# Variants of a minibinder against a YbaB/EbfC family protein

The target is a YbaB/EbfC DNA-binding family protein from Saccharopolyspora.

Target sequence: MNFGNLQAQMEQALAQITEKQQEMRKVEQDLLSRTATARSKDRMVSATVKAGGELAKLEFHDDRYRTMARAELADALVKVVEQARADMLDQVNETMAPQLGDIADLRESLGGASPFSEFLAPLMKMQKDVTDSLNPERGNGK

Starting binder sequence: SLPLSLVRIIKLLLKFIHVIIGGDDSAKDEIKDITKEFEEIAKDNDDLQFIYDNFVEFVDSIQ

Modelled complex:
Amino acid sequence: MNFGNLQAQMEQALAQITEKQQEMRKVEQDLLSRTATARSKDRMVSATVKAGGELAKLEFHDDRYRTMARAELADALVKVVEQARADMLDQVNETMAPQLGDIADLRESLGGASPFSEFLAPLMKMQKDVTDSLNPERGNGK
Amino acid sequence: SLPLSLVRIIKLLLKFIHVIIGGDDSAKDEIKDITKEFEEIAKDNDDLQFIYDNFVEFVDSIQ
Repeated sequence: MNFGNLQAQMEQALAQITEKQQEMRKVEQDLLSRTATARSKDRMVSATVKAGGELAKLEFHDDRYRTMARAELADALVKVVEQARADMLDQVNETMAPQLGDIADLRESLGGASPFSEFLAPLMKMQKDVTDSLNPERGNGK
Repeated sequence: SLPLSLVRIIKLLLKFIHVIIGGDDSAKDEIKDITKEFEEIAKDNDDLQFIYDNFVEFVDSIQ
């Protein structure tokens, strides 16, 4: 292997990593700015959540809550928050899917005879484990 | 929170690779900072804790 060729490969890898770091910063900022809002089936209440799942807002759109049993109202609130969180998860997963593909492509393009590949293999295993955590279980919750 | 945590872990792994390849005098301190931040992200999820443990094992193997 030519040592000058190795240095050029490492410099190219650093440039590609730097570019991906900048892209991931933008992805995080986009996700942090997002909210998801769900509305109950009877349209009485809405819940809004942030990307981390934090409940940001509850809105009551009429006065029907005033005549509901406490347990019924509590159940409606839990359900609408659960729906808002599910909607947020879908948004985040849609945003993340192309980014995970780009990272896998980066690893593939930098694989082979470079020392960079030796540092990537364990990290790509960790990234795959992270990616598998993003995919919903297909009912196979082993 | 898990999807956002995964974005942050991917950012840390990219930073880690950059530090490893860059190899300057600050690399040791930067790796320590990355490890601490990874621990904070992983602390409330068992799946992320598993990934963190694998990361720590890798870091130990290259020192």

All structures and binding outcomes described here are computed predictions, and none has been measured in an experiment.

## Trial 1: Ile51 to Glu

In the Ile51 to Glu variant, the binder's predicted hold on the target is weaker. Ile51, in the binder's third helix, rests against target Met126. Glutamate puts a charge in place of that hydrocarbon side chain, but the variant cannot be placed reliably on the target, so the cause of the loss is uncertain. The starting design stays.

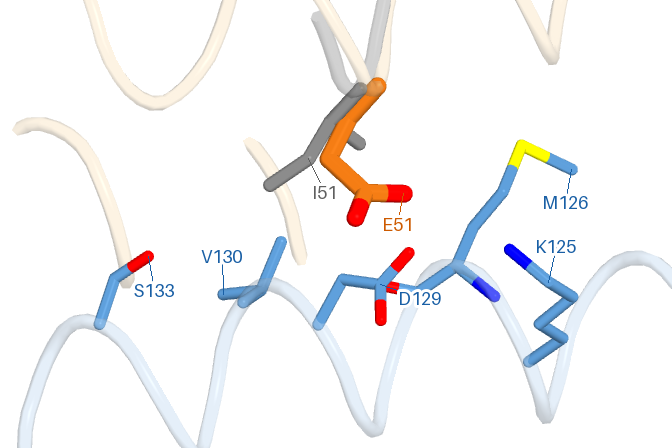
Ile51 (gray) to Glu (orange), overlaid on the earlier design's pose, with target residues including Met126 and Asp129 in blue. Only one of the repeated predictions is pictured each time, with dashes for its possible hydrogen bonds; the text follows the consensus of the predictions, so the two can differ.

## Trial 2: Ile20 to Leu

The predicted affinity conferred by Ile20 to Leu roughly equals that of the best design so far. Neither isomer makes a lasting target contact from this first-helix position, which may explain the tolerance. A backbone hydrogen bond between binder Ser1 and target Gly52 disappears without evident cost. Ile20 is kept.

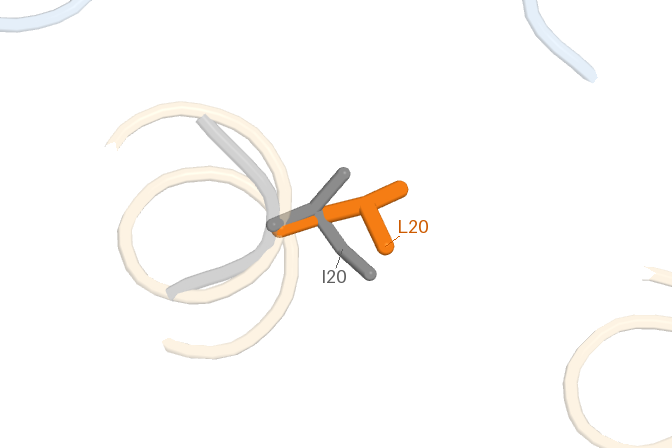
Ile20 to Leu, with the old binder overlaid on the new pose and no target residue near enough to draw.

## Trial 3: Gly22 to Lys

For the modelled complex, Gly22 to Lys is an affinity-enhancing change. Both residues only graze target Leu14, but the neighboring binder Ile21 gains a contact with target Met10. Lysine favors a helix more than glycine does, so it may steady this end of the first helix. The mutation is carried forward.

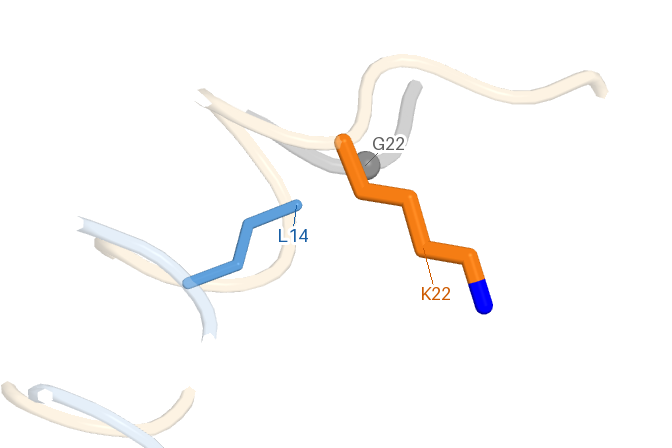
Gly22 to Lys beside target Leu14.

## Trial 4: Leu6 to Ile

The computed outcome of Leu6 to Ile is no real change in binding. In the first helix, leucine meets target Val130, whereas isoleucine meets target Leu123, Met126 and Gln127. Binder Leu2 picks up target Met126 as binder Ile51 releases it, and binder Leu4 reaches target Leu31. The packing seems to be redistributed without net benefit, and Leu6 stays.

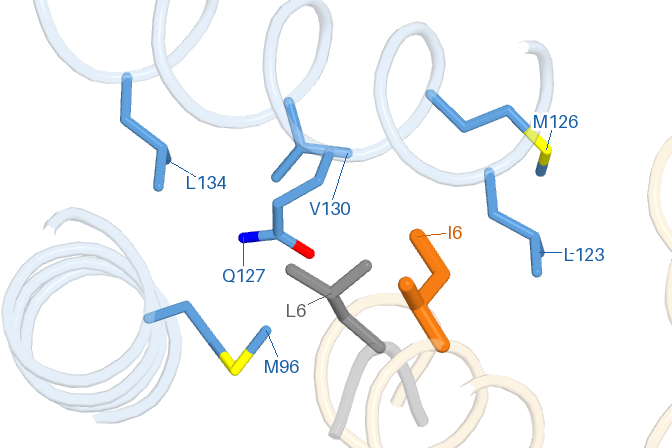
Leu6 to Ile among target residues including Leu123, Met126, Gln127 and Val130.

## Trial 5: Leu14 to Val

Following Leu14 to Val, the complex shows severely impaired predicted binding. The binder's Leu14 extends from the first helix to lie against target Lys20 and Gln21; with valine, no dependable bound arrangement emerges. Valine is shorter and branches next to the backbone, so it may both fall short of those side chains and suit the helix less well. Leucine is retained.

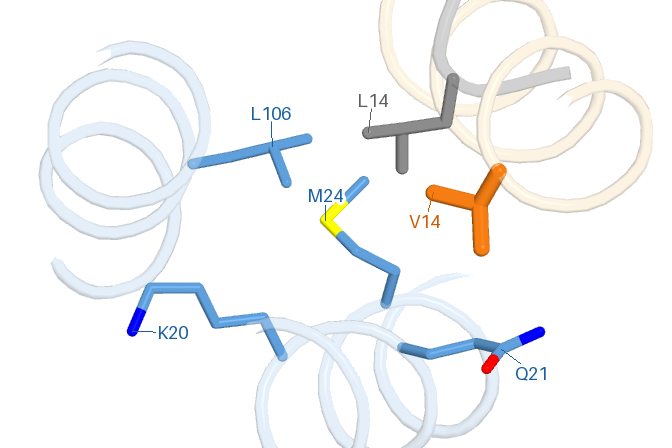
Binder Leu14 to Val with target Lys20, Gln21, Met24 and Leu106.

## Trial 6: Phe58 to Tyr

Phe58 to Tyr, when placed in the best design so far, leaves predicted binding about where it was. The third-helix phenylalanine contacts target Phe119. Tyrosine preserves that aromatic pairing and adds target Pro115 and Glu118, while binder Leu4 gains target Ala51. Either ring appears adequate, and the wider contact brings no clear advantage. Phe58 remains.

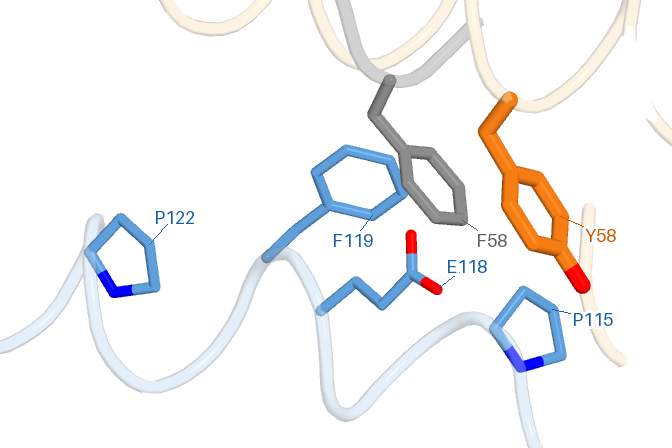
Phe58 to Tyr near target Pro115, Glu118, Phe119 and Pro122.

## Trial 7: His18 to Trp

In the His18 to Trp variant, the binder's modelled hold on the target is far weaker. His18, in the first helix, nestles against target Leu14 and Ile17 and hydrogen-bonds to target Thr18. The variant's placement is uncertain, but the larger indole ring plausibly cannot reproduce this combination of close fit and polar pairing. His18 is kept.

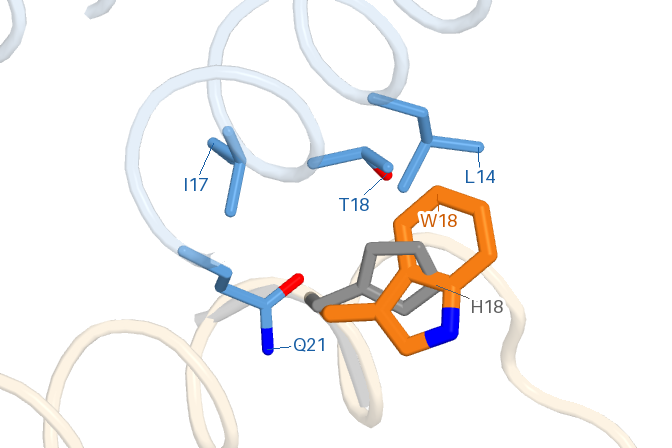
His18 to Trp, overlaid on the earlier design's pose, with target Leu14, Ile17, Thr18 and Gln21.

## Trial 8: Leu14 to Pro

The predicted affinity conferred by Leu14 to Pro falls far below that of the best design so far. Leucine's packing against target Lys20 and Gln21 gives way to a complex with no trustworthy geometry. Proline lacks the backbone amide hydrogen that a helix uses, so it probably distorts the first helix while also, like valine, lacking leucine's reach. The mutation is dropped.

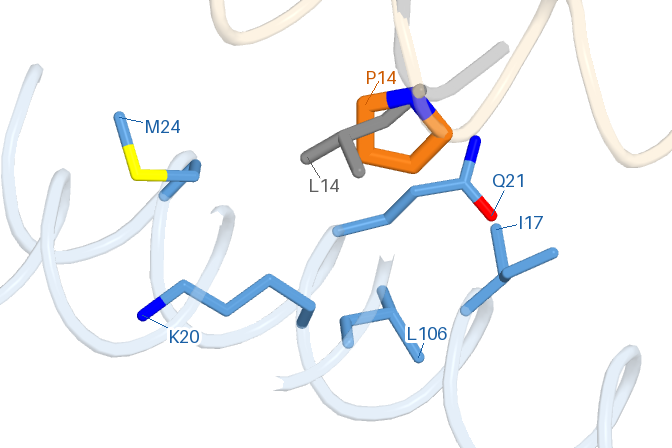
Binder Leu14 to Pro, overlaid on the earlier design's pose, with target residues including Lys20, Gln21 and Met24.

## Trial 9: Ile17 to Ala

For the binder on its target, Ile17 to Ala is predicted to enhance affinity. The first-helix isoleucine presses against target Ile17 and Leu120, while alanine only brushes these and target Phe119. Packing also lapses between binder Lys11 and target Glu28, and between binder Ile21 and target Met10. These losses do not explain the gain, though a small side chain may let the helix settle with less strain. Ala17 is carried forward with Lys22.

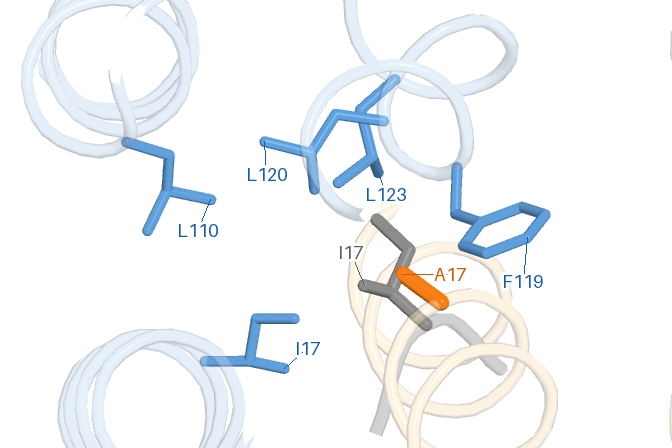
Binder Ile17 to Ala among target residues including Ile17, Phe119 and Leu120.

## Trial 10: His18 to Ser

The expected outcome of His18 to Ser is a loss of binding strength. Serine only skims target Leu14 and Ile17, and histidine's hydrogen bond to target Thr18 is gone. Since both a smaller and a larger residue fare worse, histidine appears to have the size needed to pack and hydrogen-bond at once. It stays.

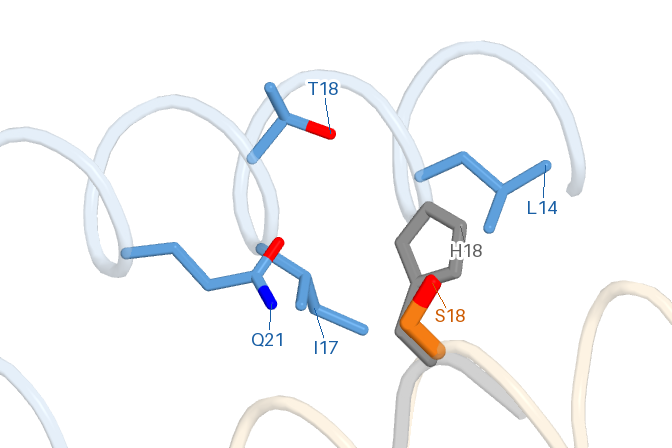
His18 to Ser facing target Leu14, Ile17, Thr18 and Gln21.

## Trial 11: Ile51 to Glu

Following Ile51 to Glu, now in a binder carrying Lys22 and Ala17, the complex shows improved predicted binding. Glutamate keeps isoleucine's contact with target Met126 but brings its negative charge near target Asp129, so the contacts offer no clear reason for the gain. The same mutation is unfavorable in trial 1, a sign that its effect can depend on the rest of the binder. Glu51 is carried forward.

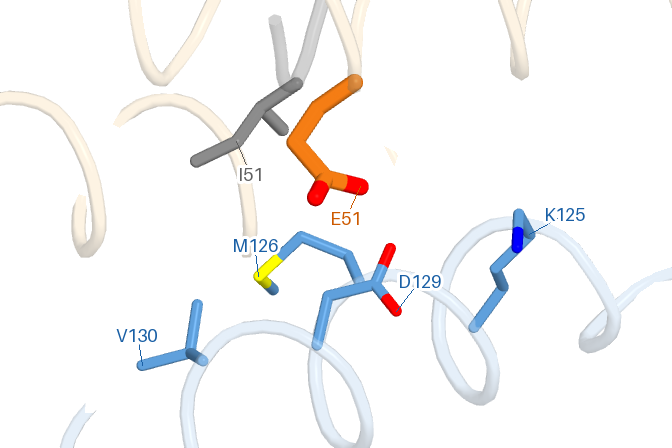
Ile51 to Glu with target Lys125, Met126, Asp129 and Val130.

## Trial 12: Lys11 to Asp

Lys11 to Asp, when placed in the best design so far, shifts predicted binding sharply for the worse. The first-helix lysine forms a salt bridge with target Glu28. Aspartate instead pairs with target Arg25 and hydrogen-bonds to target Gln21, and the binder sits differently. Reversing the charge probably disfavors the position opposite Glu28, and the new partners do not appear to compensate. Lys11 is retained.

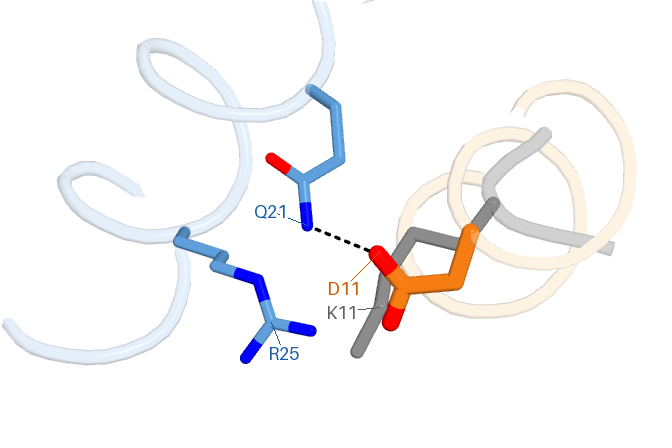
Lys11 to Asp, with the old binder overlaid on the new pose, beside target Gln21 and Arg25.

## Trial 13: Ile10 to Trp

In the Ile10 to Trp variant, the binder's computed hold on the target is much weaker. From the first helix, Ile10 fits among target Met24, Ile103 and Leu123. Tryptophan keeps Met24 and Ile103 but loses Leu123. This hydrophobic patch seems to select for shape as well, accepting a compact aliphatic group more readily than a broad, rigid ring. Ile10 stays.

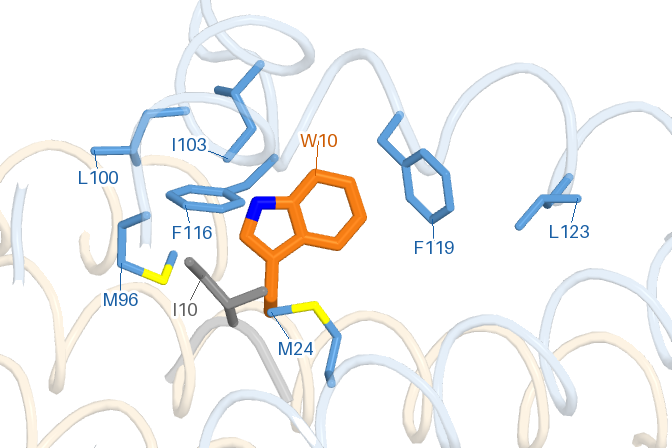
Ile10 to Trp among target residues including Met24, Ile103 and Leu123.

## Trial 14: Ala17 to Phe

The predicted affinity conferred by Ala17 to Phe trails that of the best design so far by a wide margin. Alanine lightly touches target Ile17, Phe119 and Leu120, whereas phenylalanine grazes only Ile17. Binder Leu4, Leu14 and Ile21 lose their respective contacts with target Leu32, Leu123 and Phe119. Bulk here may hinder seating of the whole helix, consistent with alanine's advantage over isoleucine. Ala17 is kept.

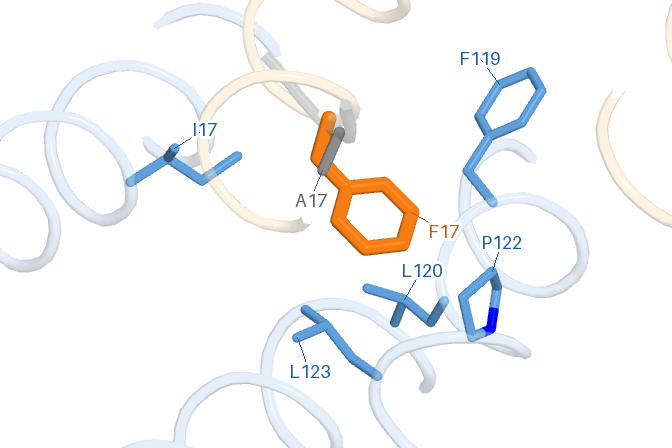
Ala17 to Phe with target residues including Ile17, Phe119, Leu120 and Leu123.

## Trial 15: Lys15 to Ile

For the modelled complex, Lys15 to Ile is a strongly affinity-reducing change. Either residue makes only glancing contact with target Gln21. Elsewhere on the first helix, binder Ile10 and Leu14 lose target Leu123 and binder His18 loses target Ile17, although binder Leu14 gains a backbone hydrogen bond to target Gln21. The harm therefore seems indirect, perhaps arising from a shift in how the helix sits. Lys15 remains.

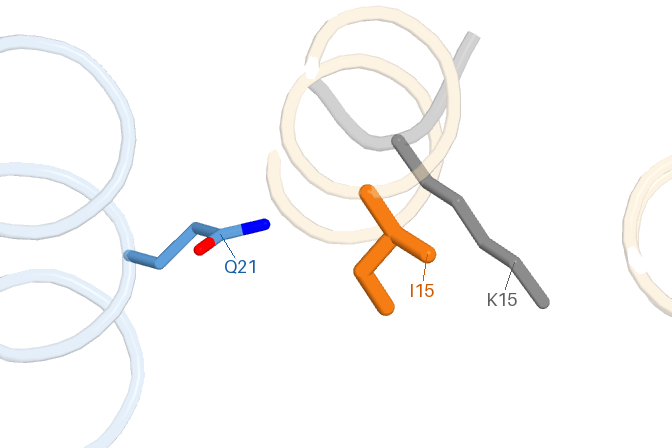
Lys15 to Ile beside target Gln21.

## Trial 16: Asn54 to Ala

The predicted outcome of Asn54 to Ala is weaker binding to the target. Both third-helix residues lie against target Lys125, but in the variant binder Ile10 loses target Leu123. The polar amide may be a better neighbor for lysine than a methyl group is, though the local contacts do not establish this. Asn54 is retained.

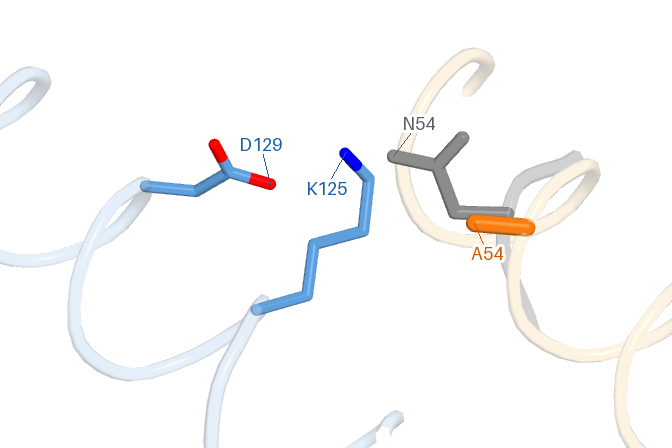
Asn54 to Ala near target Lys125 and Asp129.

## Trial 17: Glu51 to Asp

Following Glu51 to Asp, computed binding is greatly impaired. Glutamate leans on target Met126 despite the nearby charge of target Asp129, while the aspartate variant yields no reliable model of the complex. Being one methylene shorter, aspartate may give up that packing while keeping the unfavorable charge. The mutation is not adopted.

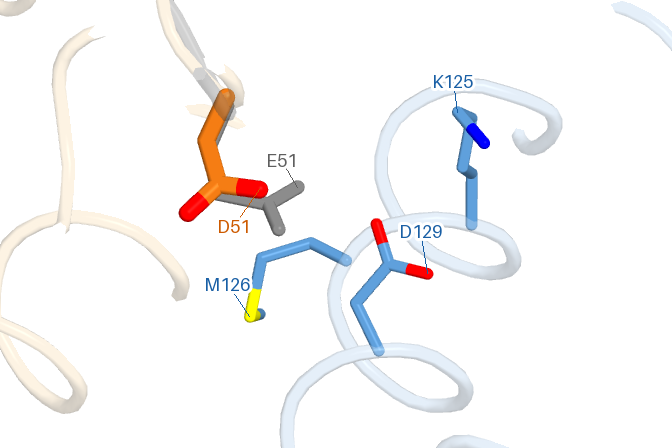
Glu51 to Asp, overlaid on the earlier design's pose, with target Lys125, Met126 and Asp129.

## Trial 18: Glu51 to Lys

Glu51 to Lys, when placed in the best design so far, favorably shifts predicted binding. Lysine maintains the contact with target Met126 and replaces the like-charge encounter at target Asp129 with a salt bridge. Binder Leu4 trades target Leu32 for Ala51, and binder Ile10 loses target Ile103 and Leu123. The complementary charge on a long side chain plausibly outweighs those losses, and Lys51 is kept.

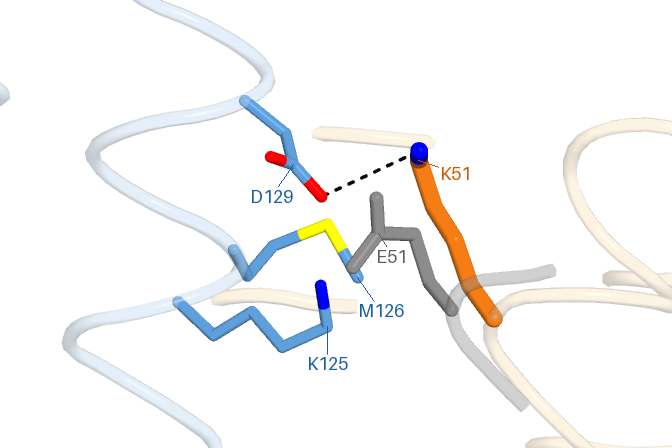
Glu51 to Lys with target Lys125, Met126 and Asp129.

## The best design and what the target favors

The best design overall combines Ile17 to Ala, Gly22 to Lys and Ile51 to Lys. It is predicted to bind far better than the starting design, and its interface is modelled with confidence.

Final binder sequence: SLPLSLVRIIKLLLKFAHVIIKGDDSAKDEIKDITKEFEEIAKDNDDLQFKYDNFVEFVDSIQ

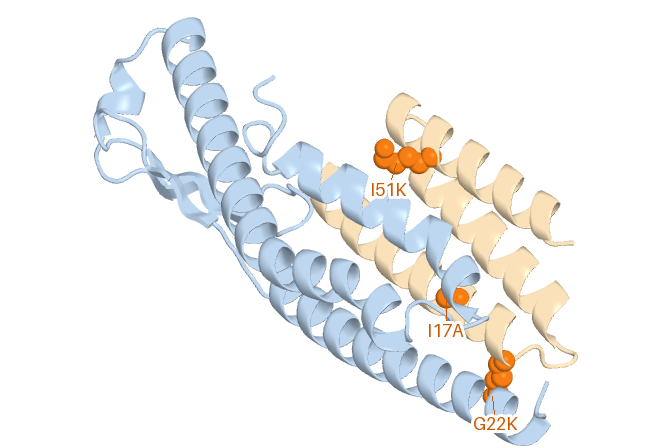
The whole final complex, with the target pale blue, the binder pale orange and side chains that differ from the start as orange spheres.

The predictions favor an interface carried largely by the binder's first helix. It wants a compact hydrophobic residue at position 10, a positive charge at 11 opposite target Glu28, leucine at 14 against target Lys20, Gln21 and Met24, and histidine at 18 to pack while hydrogen-bonding to target Thr18. Position 17 does best small. Lysine is preferred to isoleucine at 15 and to glycine at 22, probably for indirect reasons.

On the third helix, the predictions favor lysine at 51, which spans target Met126 and Asp129, and asparagine over alanine at 54. Conservative exchanges at binder positions 6, 20 and 58 make little difference. The changes to avoid, for predicted affinity, are large rings at 10, 17 or 18, serine at 18, valine or proline at 14, and aspartate at 11 or 51.